# Nanobody Swaps Against a Dyadobacter Dehydratase

Target, 3-hydroxyacyl-[acyl-carrier-protein] dehydratase from Dyadobacter: MFLNSLYTVRSIDQEEGVIMAEIRLDASHPIYRGHFPGMPVTPGVIQLEIVKEIMQQHLGRKLRLKNMRTCKFLQILNPEETPVVNIGIKFTDGEFLEVMSSGSFKETVYFKAQSSYA

Starting binder, a nanobody (VHH): QVQLVESGGGLVQAGGSLRLSCAASESISSIYAVGWFRQAPGPEREFVATIFIEYGLTYYRNSVKGRFTISRDNAKNTVYLQMNNMKPEDTAVYYCAAVTRSGGSLYDKSIYWGQGTQVTVSS

Predicted complex (target, then binder):
């Protein structure tokens, strides 16, 4: 679990089928060790895990990834340059939880994903 | 263990161009990122450019943006640094570096360095 270790949630707003969270990354976290000097990178799988953790906390249930329908990493997320990230989540609960997610800050989009969870 | 072989260094006049190559000893499937660093006289290597292999995303030191381009040829397991409009301050030993991940581990990463290639820009 990376919540309150790699990142903290600074604010969160929830509407029907929508979660919008502002998070802060900790650039000193061990996950950033072993990268090039001066170039810490948040791995793509961690960006997706953050989305899952935010959903689990605010839906009050455990989720297991069933299908990653699309996933695009558009820019390198360097916590030293961009410590604050807006996580947008749109979801529909049916046979599986269908999710559209993104991470952004100001004009920059770092990732977009479409996934389903059980 | 990744071995990196740099080539393409040499002497160039200001305003000229050079292309550096970094050939990797194994398939890029285990390589997470490849980067170029440089060291002028002084204690520290400075970042120049990196490419993240899985996503193809690139990143540059501000002073080289628009002049340098990092690229890859997956078939040859080779990463290139095209250096255009070179300046005397680009003079340095250039090092290729690779970051690998053991078994897909997020924490078990290693950095491997090449031996370096001298680049000299005359005024």
């Amino acid at each position: 679990m990376f919540l309150n270790s790699l990142y903290t949630v600074r604010s969160i707003d929830q509407e029907e089928g929508v979660i919008m969270a502002e998070i802060r990354l900790d650039a000193s976290h061990p996950i950033y060790r072993g990268h090039f000097p001066g170039m810490p990178v948040t791995p793509g799988v961690i960006q997706l895990e953050i989305v899952k953790e935010i959903m689990q906390q605010h839906l009050g249930r455990k989720l297991r990834l069933k299908n990653m329908r699309t996933c695009k990493f558009l820019q390198i997320l360097n916590p030293e340059e961009t410590p604050v990230v807006n996580i947008g989540i749109k979801f529909t609960d049916g046979e599986f939880l269908e999710v559209m997610s993104s991470g952004s800050f100001k004009e920059t989009v770092y990732f977009k994903a479409q996934s389903s969870y059980a | 263990q990744v071995q990196l072989v740099e080539s393409g260094g040499g002497l160039v006049q200001a305003g000229g161009s050079l292309r550096l190559s970094c050939a990797a000893s194994e398939s890029i499937s285990s390589i997470y990122a490849v980067g170029w660093f440089r060291q002028a006289p002084g204690p520290e290597r400075e970042f120049v450019a990196t490419i993240f292999i899985e996503y193809g995303l690139t990143y540059y030191r501000n002073s080289v943006k628009g002049r340098f381009t990092i690229s890859r040829d997956n078939a040859k397991n080779t990463v290139y640094l095209q250096m255009n409009n070179m300046k005397p301050e680009d003079t340095a030993v250039y090092y290729c570096a690779a970051v690998t991940r053991s078994g897909g581990s997020l924490y078990d990463k290693s950095i491997y360095w090449g031996q370096g290639t001298q680049v000299t820009v005359s005024s």

Every structure here is a computed model, and every effect comes from comparing how well the modelled interfaces score, not from a laboratory measurement.

## Step 1: Asp108Ser/Ile111Thr

Both residues sit in CDR3 of the binder, numbered sequentially along the chain. The starting binder, our first baseline, has no reliable modelled placement on the target, so neither Asp108 nor Ile111 can be assigned a contact. Asp108Ser replaces a charged side chain with a small polar one; Ile111Thr replaces a greasy side chain with a more polar one. I'd call the pair a predicted loser for binding the target, by a plain margin, and the baseline stays. The new residues have no dependable contacts either. A likely cost is the lost greasy surface at 111, though the two swaps are not separated.

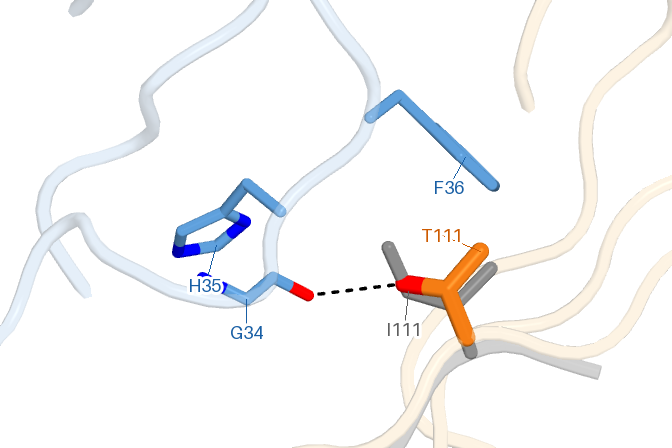
Close-up of Ile111Thr, with the old side chain in gray, the new one in orange and target residues Gly34, His35 and Phe36 in blue. Each close-up shows one of several predicted models, with close polar atoms joined by dashes; a bond that most other predictions lack is treated as absent in the text.

## Step 2: Ala97Phe/Lys109Gln

These CDR3 swaps put a large aromatic ring where Ala97 has a single methyl group, and a neutral amide where Lys109 carries a positive charge. The old residues' contacts are unknown, since the baseline's placement is uncertain. Entry Ala97Phe/Lys109Gln has a predicted effect that is plainly unfavorable for binding, and neither swap is kept. The variant's own placement is equally unsure. Added bulk at 97 may be hard to accommodate, but the loss of charge at 109 could matter as much.

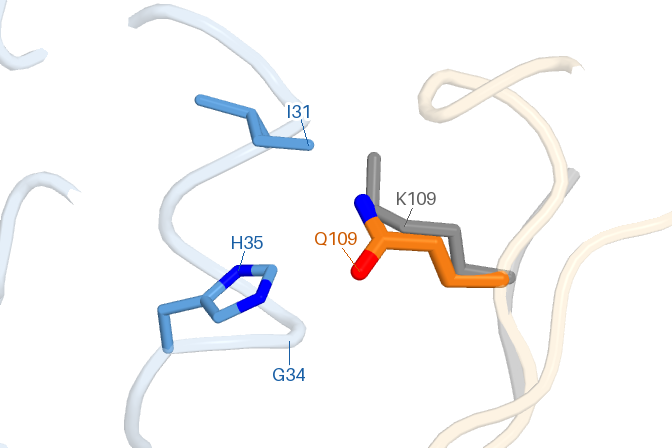
Close-up of Lys109Gln, with the old binder laid onto the new pose and target residues Ile31, Gly34 and His35 shown.

## Step 3: Tyr59Val/Ala97Arg

Tyr59 lies in CDR2 and Ala97 in CDR3; neither has a contact that can be trusted. The first swap trades an aromatic ring for a small aliphatic side chain, and the second adds a long, positively charged one. Computed against the baseline, Tyr59Val/Ala97Arg comes out negative for binding, a plain predicted loss, so both are dropped. No dependable new contact appears. Val59 offers much less surface than Tyr59, which may contribute, but Arg97 arrives with it and the blame cannot be divided.

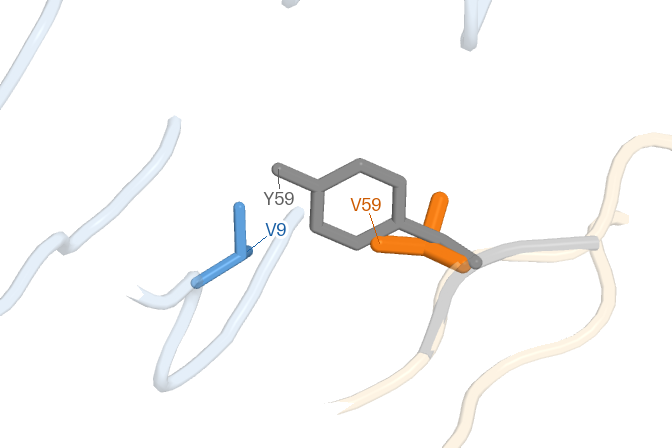
Close-up of Tyr59Val, with the old binder laid onto the new pose and target residue Val9 shown.

## Step 4: Thr100Val/Asp108Gly/Ser110Thr

All three positions are in CDR3, and none has an assignable contact in the baseline. Val100 is greasier than Thr100, Gly108 removes a charged side chain, and Thr110 adds a methyl group to what Ser110 offers. The binder bearing these swaps is predicted to perform about like the baseline, which remains in place. The new side chains have no reliable contacts. The simplest inference is that the negative charge of Asp108 is not essential, unless one swap masks the effect of another.

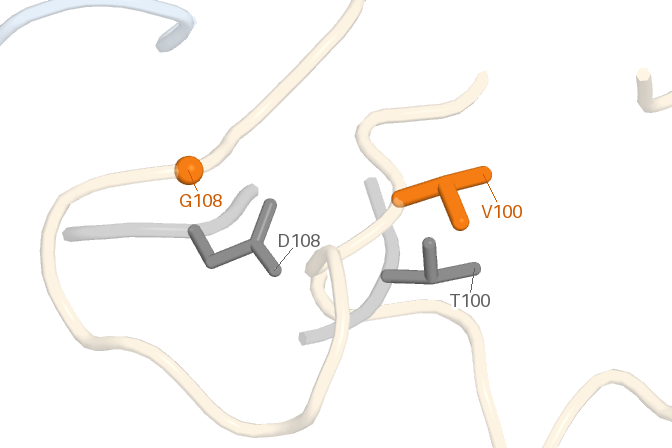
Close-up of Thr100Val and Asp108Gly, where no target residue is close enough to be drawn.

## Step 5: Gly35Tyr/Tyr107Trp/Ile111Phe

Gly35 is in CDR1; Tyr107 and Ile111 are in CDR3. Their contacts remain unresolved. Every swap here enlarges a side chain, most drastically at Gly35, which has none to begin with. In terms of binding the target, the prediction is that this trio makes the binder plainly inferior to the baseline, so nothing carries forward. The variant's contacts are no clearer. Crowding is a reasonable inference, but the three enlargements cannot be told apart.

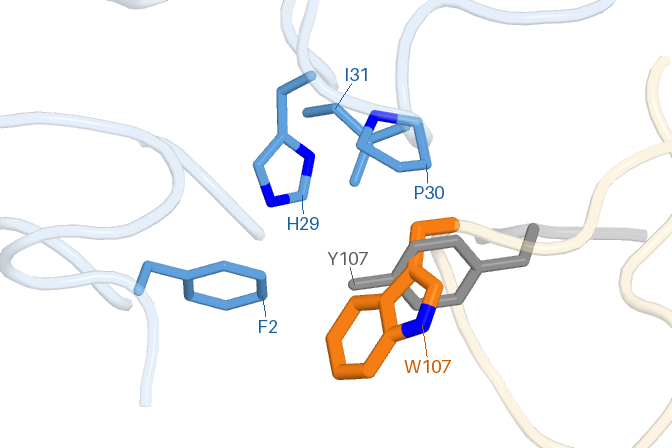
Close-up of Tyr107Trp, with target residues Phe2, His29, Pro30 and Ile31 shown.

## Step 6: Ala97Asp/Val99Asn/Tyr107Met

This step stays within CDR3. Ala97 gains a negative charge, Val99 gives up a greasy side chain for a polar amide, and Tyr107 exchanges its ring for a flexible, unbranched side chain. The old contacts are unknown. The variant's predicted affinity probably sinks plainly below the baseline, which is retained. With no trustworthy contacts afterward, the reason must stay general: greasy and aromatic surface is lost at 99 and 107 while charge is added at 97, and any of these could hurt.

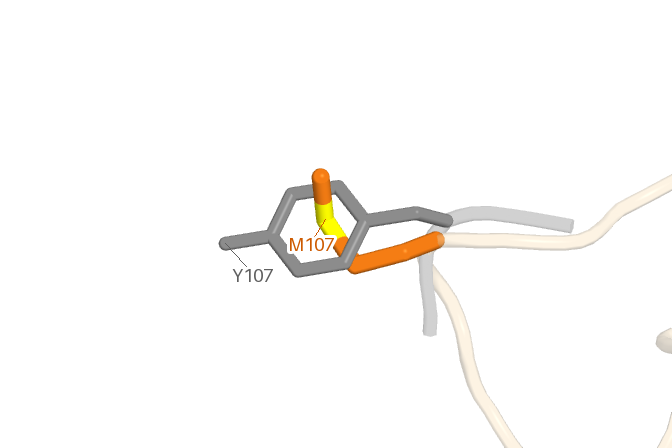
Close-up of Tyr107Met, with the old binder laid onto the new pose and no target residue close enough to be drawn.

## Step 7: Thr50Leu/Ile111Leu

Thr50 belongs to CDR2 and Ile111 to CDR3, both without assignable contacts. Leu50 is larger and greasier than Thr50, whereas Leu111 is an isomer of Ile111, with the same atoms branched differently. I'd call the pair neutral for binding the target, as predicted, and the baseline is unchanged. The new contacts are also unresolved. Leu111 preserves the size and greasy character of Ile111, which plausibly explains why it is tolerated.

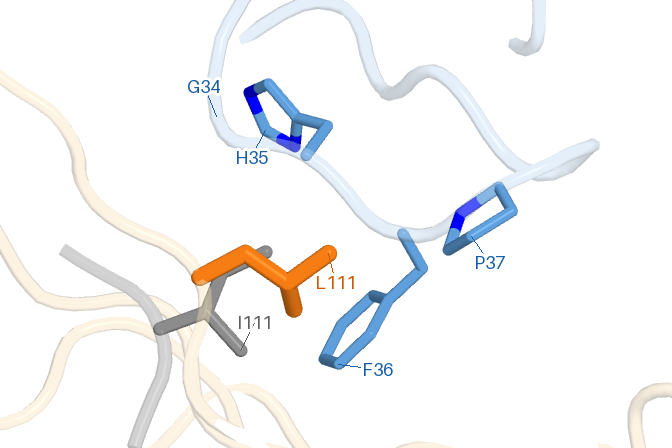
Close-up of Ile111Leu, with target residues Gly34, His35, Phe36 and Pro37 shown.

## Step 8: Tyr55Phe/Leu57Gln/Tyr107Asp

Tyr55 and Leu57 are in CDR2, Tyr107 in CDR3, and their contacts are not established. Phe55 lacks the hydroxyl of Tyr55, Gln57 is polar where Leu57 is greasy, and Asp107 substitutes a small charged group for a ring. Entry Tyr55Phe/Leu57Gln/Tyr107Asp has a plainly unfavorable predicted effect on binding, and the old residues stay. No reliable contacts emerge. The loss of greasy or aromatic character at 57 and 107 is a likely factor, with the shares unknown.

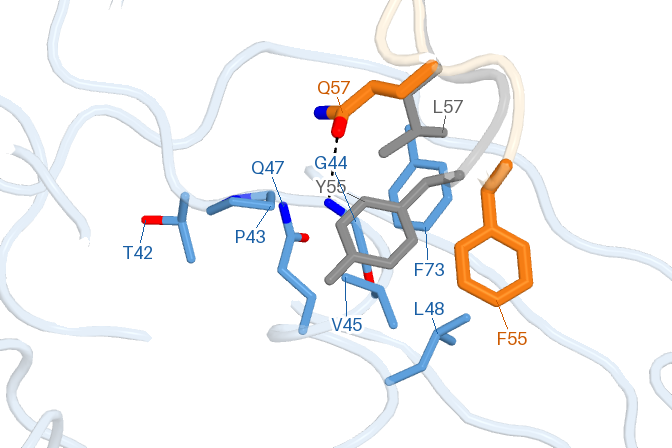
Close-up of Leu57Gln and Tyr55Phe, with the old binder laid onto the new pose and target residues including Pro43, Gly44, Val45 and Phe73 shown.

## Step 9: Gly35Asn/Tyr55Gln

Here CDR1 gains a polar side chain at Gly35, and CDR2 loses an aromatic ring at Tyr55. Neither old residue has a dependable contact. Computed against the baseline, the outcome for Gly35Asn/Tyr55Gln is negative for binding, again a plain predicted loss, and the baseline holds. The new residues' contacts are just as uncertain. Gly allows backbone shapes that other residues find difficult, so replacing Gly35 may disturb the loop; the change at 55 is an equally open possibility.

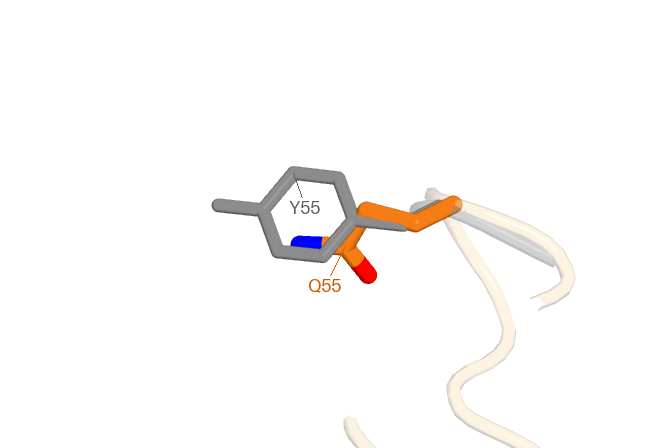
Close-up of Tyr55Gln, with the old binder laid onto the new pose and no target residue close enough to be drawn.

## Step 10: Tyr32Glu/Gly35Pro/Thr50Arg

Tyr32 and Gly35 are in CDR1, and Thr50 is in CDR2; their contacts are undefined. The swaps replace a ring with a negative charge, flexible Gly with rigid Pro, and a small side chain with a long positive one. The binder bearing all three is predicted to underperform the baseline plainly, so none is adopted. No firm contacts form. Burying new charge is usually costly, which may apply at 32 or 50, but Pro35 could be responsible instead.

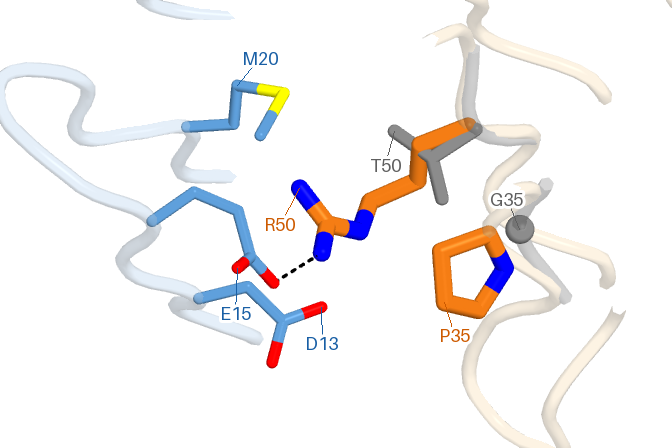
Close-up of Thr50Arg and Gly35Pro, with the old binder laid onto the new pose and target residues Asp13, Glu15 and Met20 shown.

## Step 11: Tyr55Val/Leu106Ile

Tyr55, in CDR2, becomes a short aliphatic residue, while Leu106, in CDR3, becomes its own isomer. The baseline gives neither a trustworthy contact. In terms of binding the target, Tyr55Val/Leu106Ile presumably makes the binder plainly inferior to the baseline, according to the prediction, and both originals remain. The contacts afterward are unresolved and do not explain the loss. Val55 reaches less far than Tyr55, a possible cost, though the altered branching at 106 may also count.

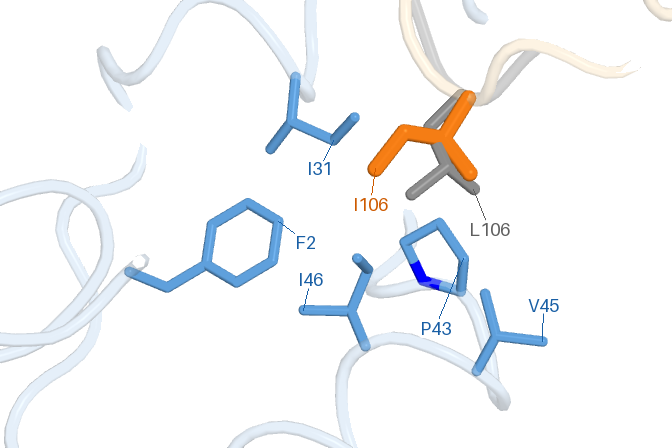
Close-up of Leu106Ile, with target residues Phe2, Ile31, Pro43, Val45 and Ile46 shown.

## Step 12: Tyr32Phe/Ala97Gly

Tyr32, in CDR1, loses only its hydroxyl; Ala97, in CDR3, loses its methyl group. Neither has a known contact beforehand. The variant's predicted affinity probably rises far above the baseline, and Phe32 and Gly97 are both carried forward. The model now places the binder with confidence: Phe32 rests against target His35 and Val41, while Gly97 only grazes target Phe36. A ring without a hydroxyl suits greasy Val41, a plausible reason, but Gly97 may share the credit.

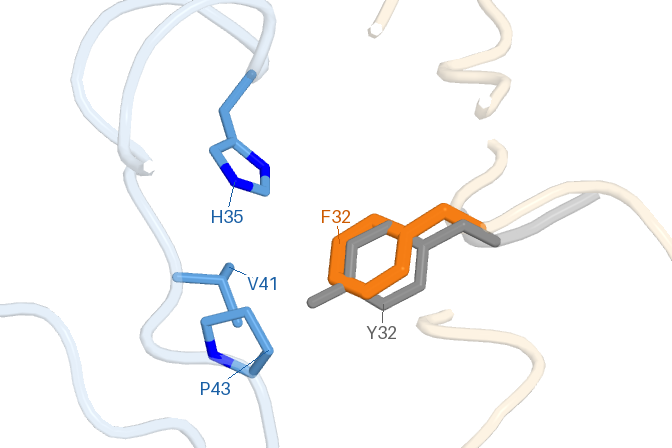
Close-up of Tyr32Phe, with target residues His35, Val41 and Pro43 shown.

## Step 13: Ile31Phe/Phe52Tyr/Tyr55Leu

Ile31, in CDR1, has no lasting target contact. In CDR2, Phe52 lies against target Met39, Val41 and Ile76, while Tyr55 touches Gly44, Phe73 and Ile76 and hydrogen-bonds to the Gly44 backbone. I'd call the trio a predicted winner for binding the target, by a plain margin, and it joins the baseline. Phe31 still makes no steady contact, Tyr52 keeps Val41 and Ile76, and Leu55 keeps only Phe73. Elsewhere, Phe32 and Glu54 gain contact with Pro43 and Phe37 with Met39, while Lys109 loses its hydrogen bond to the Arg33 backbone. The extra greasy contact may help, but the direct contacts at 52 and 55 shrink, so the gain is only partly explained.

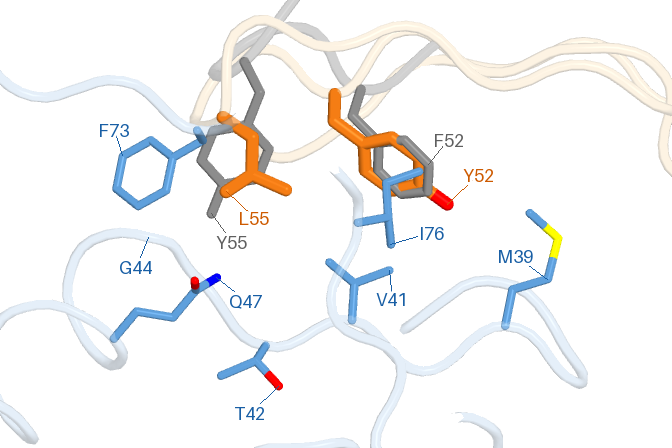
Close-up of Tyr55Leu and Phe52Tyr, with target residues including Met39, Val41, Gly44, Phe73 and Ile76 shown.

## Step 14: Thr100Val/Ser105Asn/Asp108Asn

These three CDR3 residues make no steady contact with the target in the baseline. Val100 is greasier, Asn105 is bulkier than Ser105, and Asn108 is neutral where Asp108 is charged. Entry Thr100Val/Ser105Asn/Asp108Asn has a predicted effect that is strongly unfavorable for binding, so the baseline stands. The new residues do not touch the target steadily either. Phe37 loses Met39, and Glu54 loses its hydrogen bond to the Gly44 backbone. The harm therefore looks indirect, perhaps through a shifted loop.

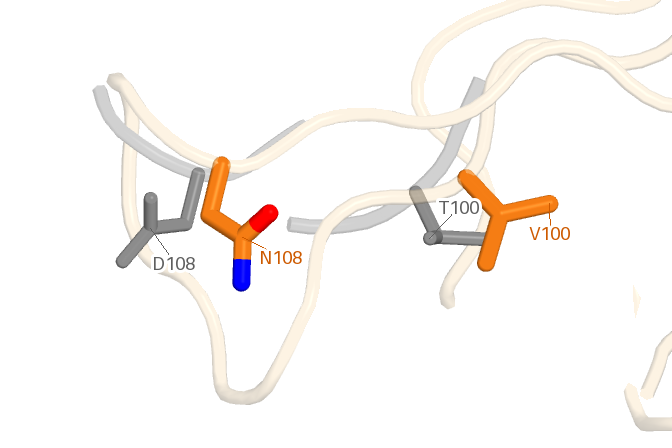
Close-up of Thr100Val and Asp108Asn, where no target residue is close enough to be drawn.

## Step 15: Phe32Tyr/Leu55Tyr/Ser102Arg

Two swaps restore starting residues: Tyr32 in CDR1 and Tyr55 in CDR2. The third puts a positive charge at Ser102 in CDR3, which has no steady contact. Phe32 touches target His35, Val41 and Pro43, and Leu55 touches Phe73. Computed against the baseline, the outcome is strongly negative for binding, and all three swaps are rejected. Tyr32 keeps only Val41. Tyr55 gains Pro43, Gly44 and a hydrogen bond to the Gly44 backbone, yet Glu54 loses Pro43 and its hydrogen bond to the Val45 backbone. The more polar Tyr32 may fit its greasy surroundings less well, though the swaps are not separated.

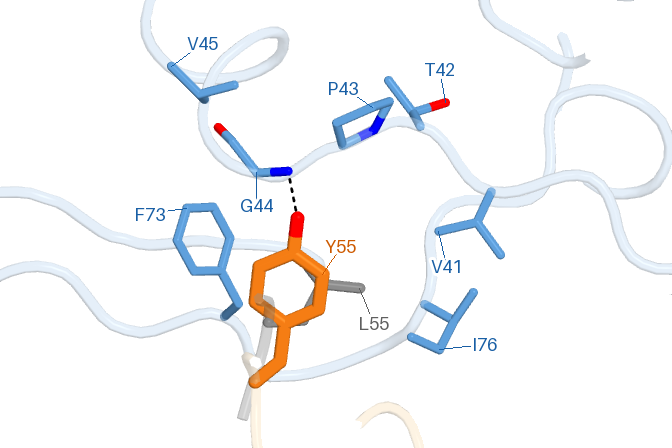
Close-up of Leu55Tyr, with target residues including Val41, Pro43, Gly44, Phe73 and Ile76 shown.

## Step 16: Glu54Ile/Leu57Trp

Both are CDR2 residues with well-defined roles. Glu54 lies against target Pro43 and hydrogen-bonds to the backbones of Gly44 and Val45; Leu57 covers Phe73, Leu74, Gln75 and Ile76. The binder bearing Glu54Ile/Leu57Trp is predicted to underperform the baseline by a large margin, and the old pair is kept. The binder's placement is no longer reliable, so no new contacts can be named. Ile54 has no polar group to replace the hydrogen bonds of Glu54, a likely cost, while the bulk of Trp57 may add to it.

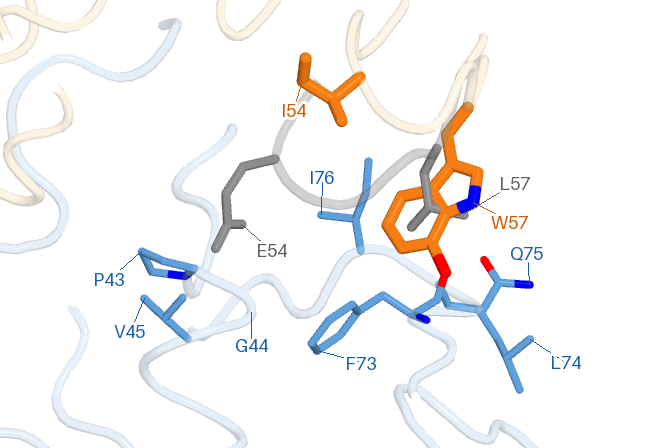
Close-up of Leu57Trp and Glu54Ile, with target residues including Pro43, Gly44, Val45, Phe73 and Ile76 shown.

## Step 17: Thr100Val/Arg101Leu/Asp108Asn

This CDR3 set repeats Val100 and Asn108 from Step 14, but leaves Ser105 alone and turns positively charged Arg101 into greasy Leu. None of the old residues has a steady target contact. In terms of binding the target, the trio presumably makes the binder plainly superior to the baseline, as predicted, and all three are carried forward. The new residues do not settle on the target either, but Lys109 regains its hydrogen bond to the Arg33 backbone. Since Val100 and Asn108 appear in both sets, Asn105 becomes the chief suspect in Step 14, unless Leu101 is compensating here.

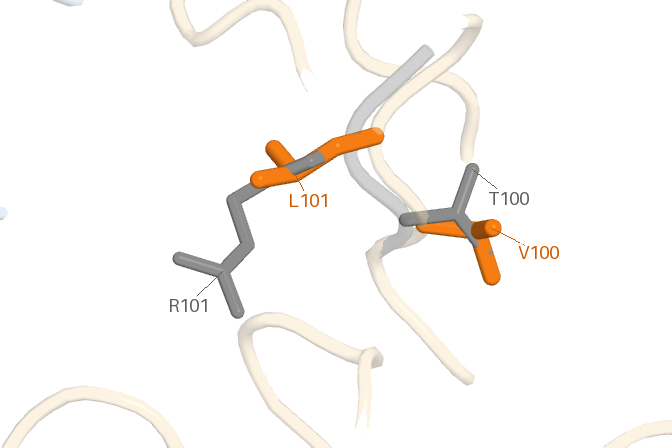
Close-up of Thr100Val and Arg101Leu, where no target residue is close enough to be drawn.

## Step 18: Leu55Arg/Tyr107His/Ile111Tyr

Leu55, in CDR2, touches target Phe73. In CDR3, Tyr107 covers His29, Pro30 and Ile31, and Ile111 sits against Gly34, His35 and Phe36. The swaps bring a positive charge, a smaller and more polar ring, and a much larger side chain. The variant's predicted affinity probably sinks far below the baseline, which is left as it was. No contact can be assigned with confidence afterward. Arg55 is a poor match for greasy Phe73, a plausible contributor, but the other two swaps may weigh as much.

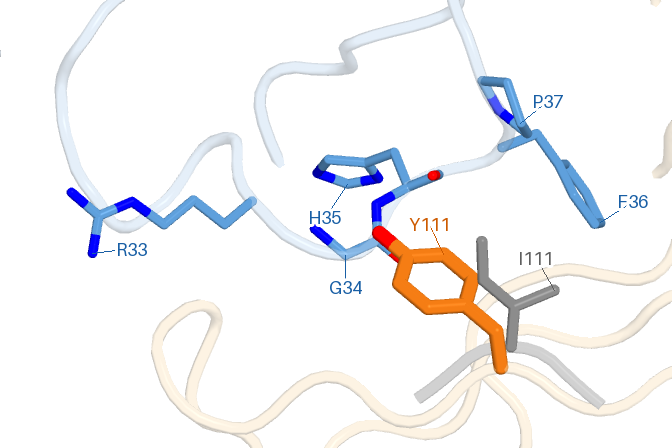
Close-up of Ile111Tyr, with the variant laid onto the earlier design's pose and target residues including Gly34, His35 and Phe36 shown.

## The Best Design

The overall best is the binder from Step 17, predicted to be far better than the start. It combines Ile31Phe, Tyr32Phe, Phe52Tyr, Tyr55Leu, Ala97Gly, Thr100Val, Arg101Leu and Asp108Asn.

Final binder: QVQLVESGGGLVQAGGSLRLSCAASESISSFFAVGWFRQAPGPEREFVATIYIELGLTYYRNSVKGRFTISRDNAKNTVYLQMNNMKPEDTAVYYCGAVVLSGGSLYNKSIYWGQGTQVTVSS

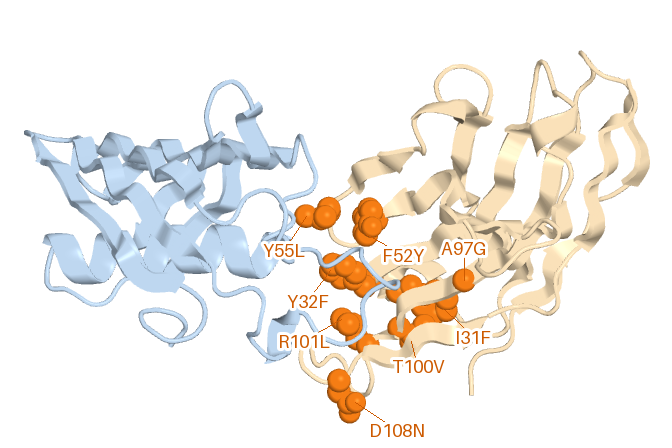
The whole final complex, with the target in pale blue, the binder in pale orange and the side chains that differ from the start as orange spheres.

## What This Target Wants from a Binder

The predictions favor a largely greasy and aromatic binding surface, anchored by a few polar contacts. In CDR1 and CDR2, Phe32 meets target His35, Val41 and Pro43; Tyr52 and Tyr59 share Ile76; and Leu55 and Leu57 cover Phe73. In CDR3, Val99, Leu106, Tyr107 and Ile111 line the stretch from His29 to Phe36, with Leu106 also reaching Pro43 and Ile46.

Position 111 favors a medium aliphatic side chain: Leu is tolerated beside Thr50Leu, while Thr, Phe and Tyr appear only in losing sets. Tyr107 is best kept, since Trp, Met, Asp and His all arrive with losses, as do Gln and Trp at 57. Glu54 and Lys109 supply hydrogen bonds to the target's backbone, and swapping either for a residue of different charge accompanies a loss.

The predictions caution against side chains at Gly35 and against anything larger than Ala at 97, where Gly arrives with the largest gain. They also disfavor Arg at 50 or 55 and Asn at 105. Because the swaps came in groups, these are leanings rather than isolated effects, and whether any of these designs truly binds is unknown.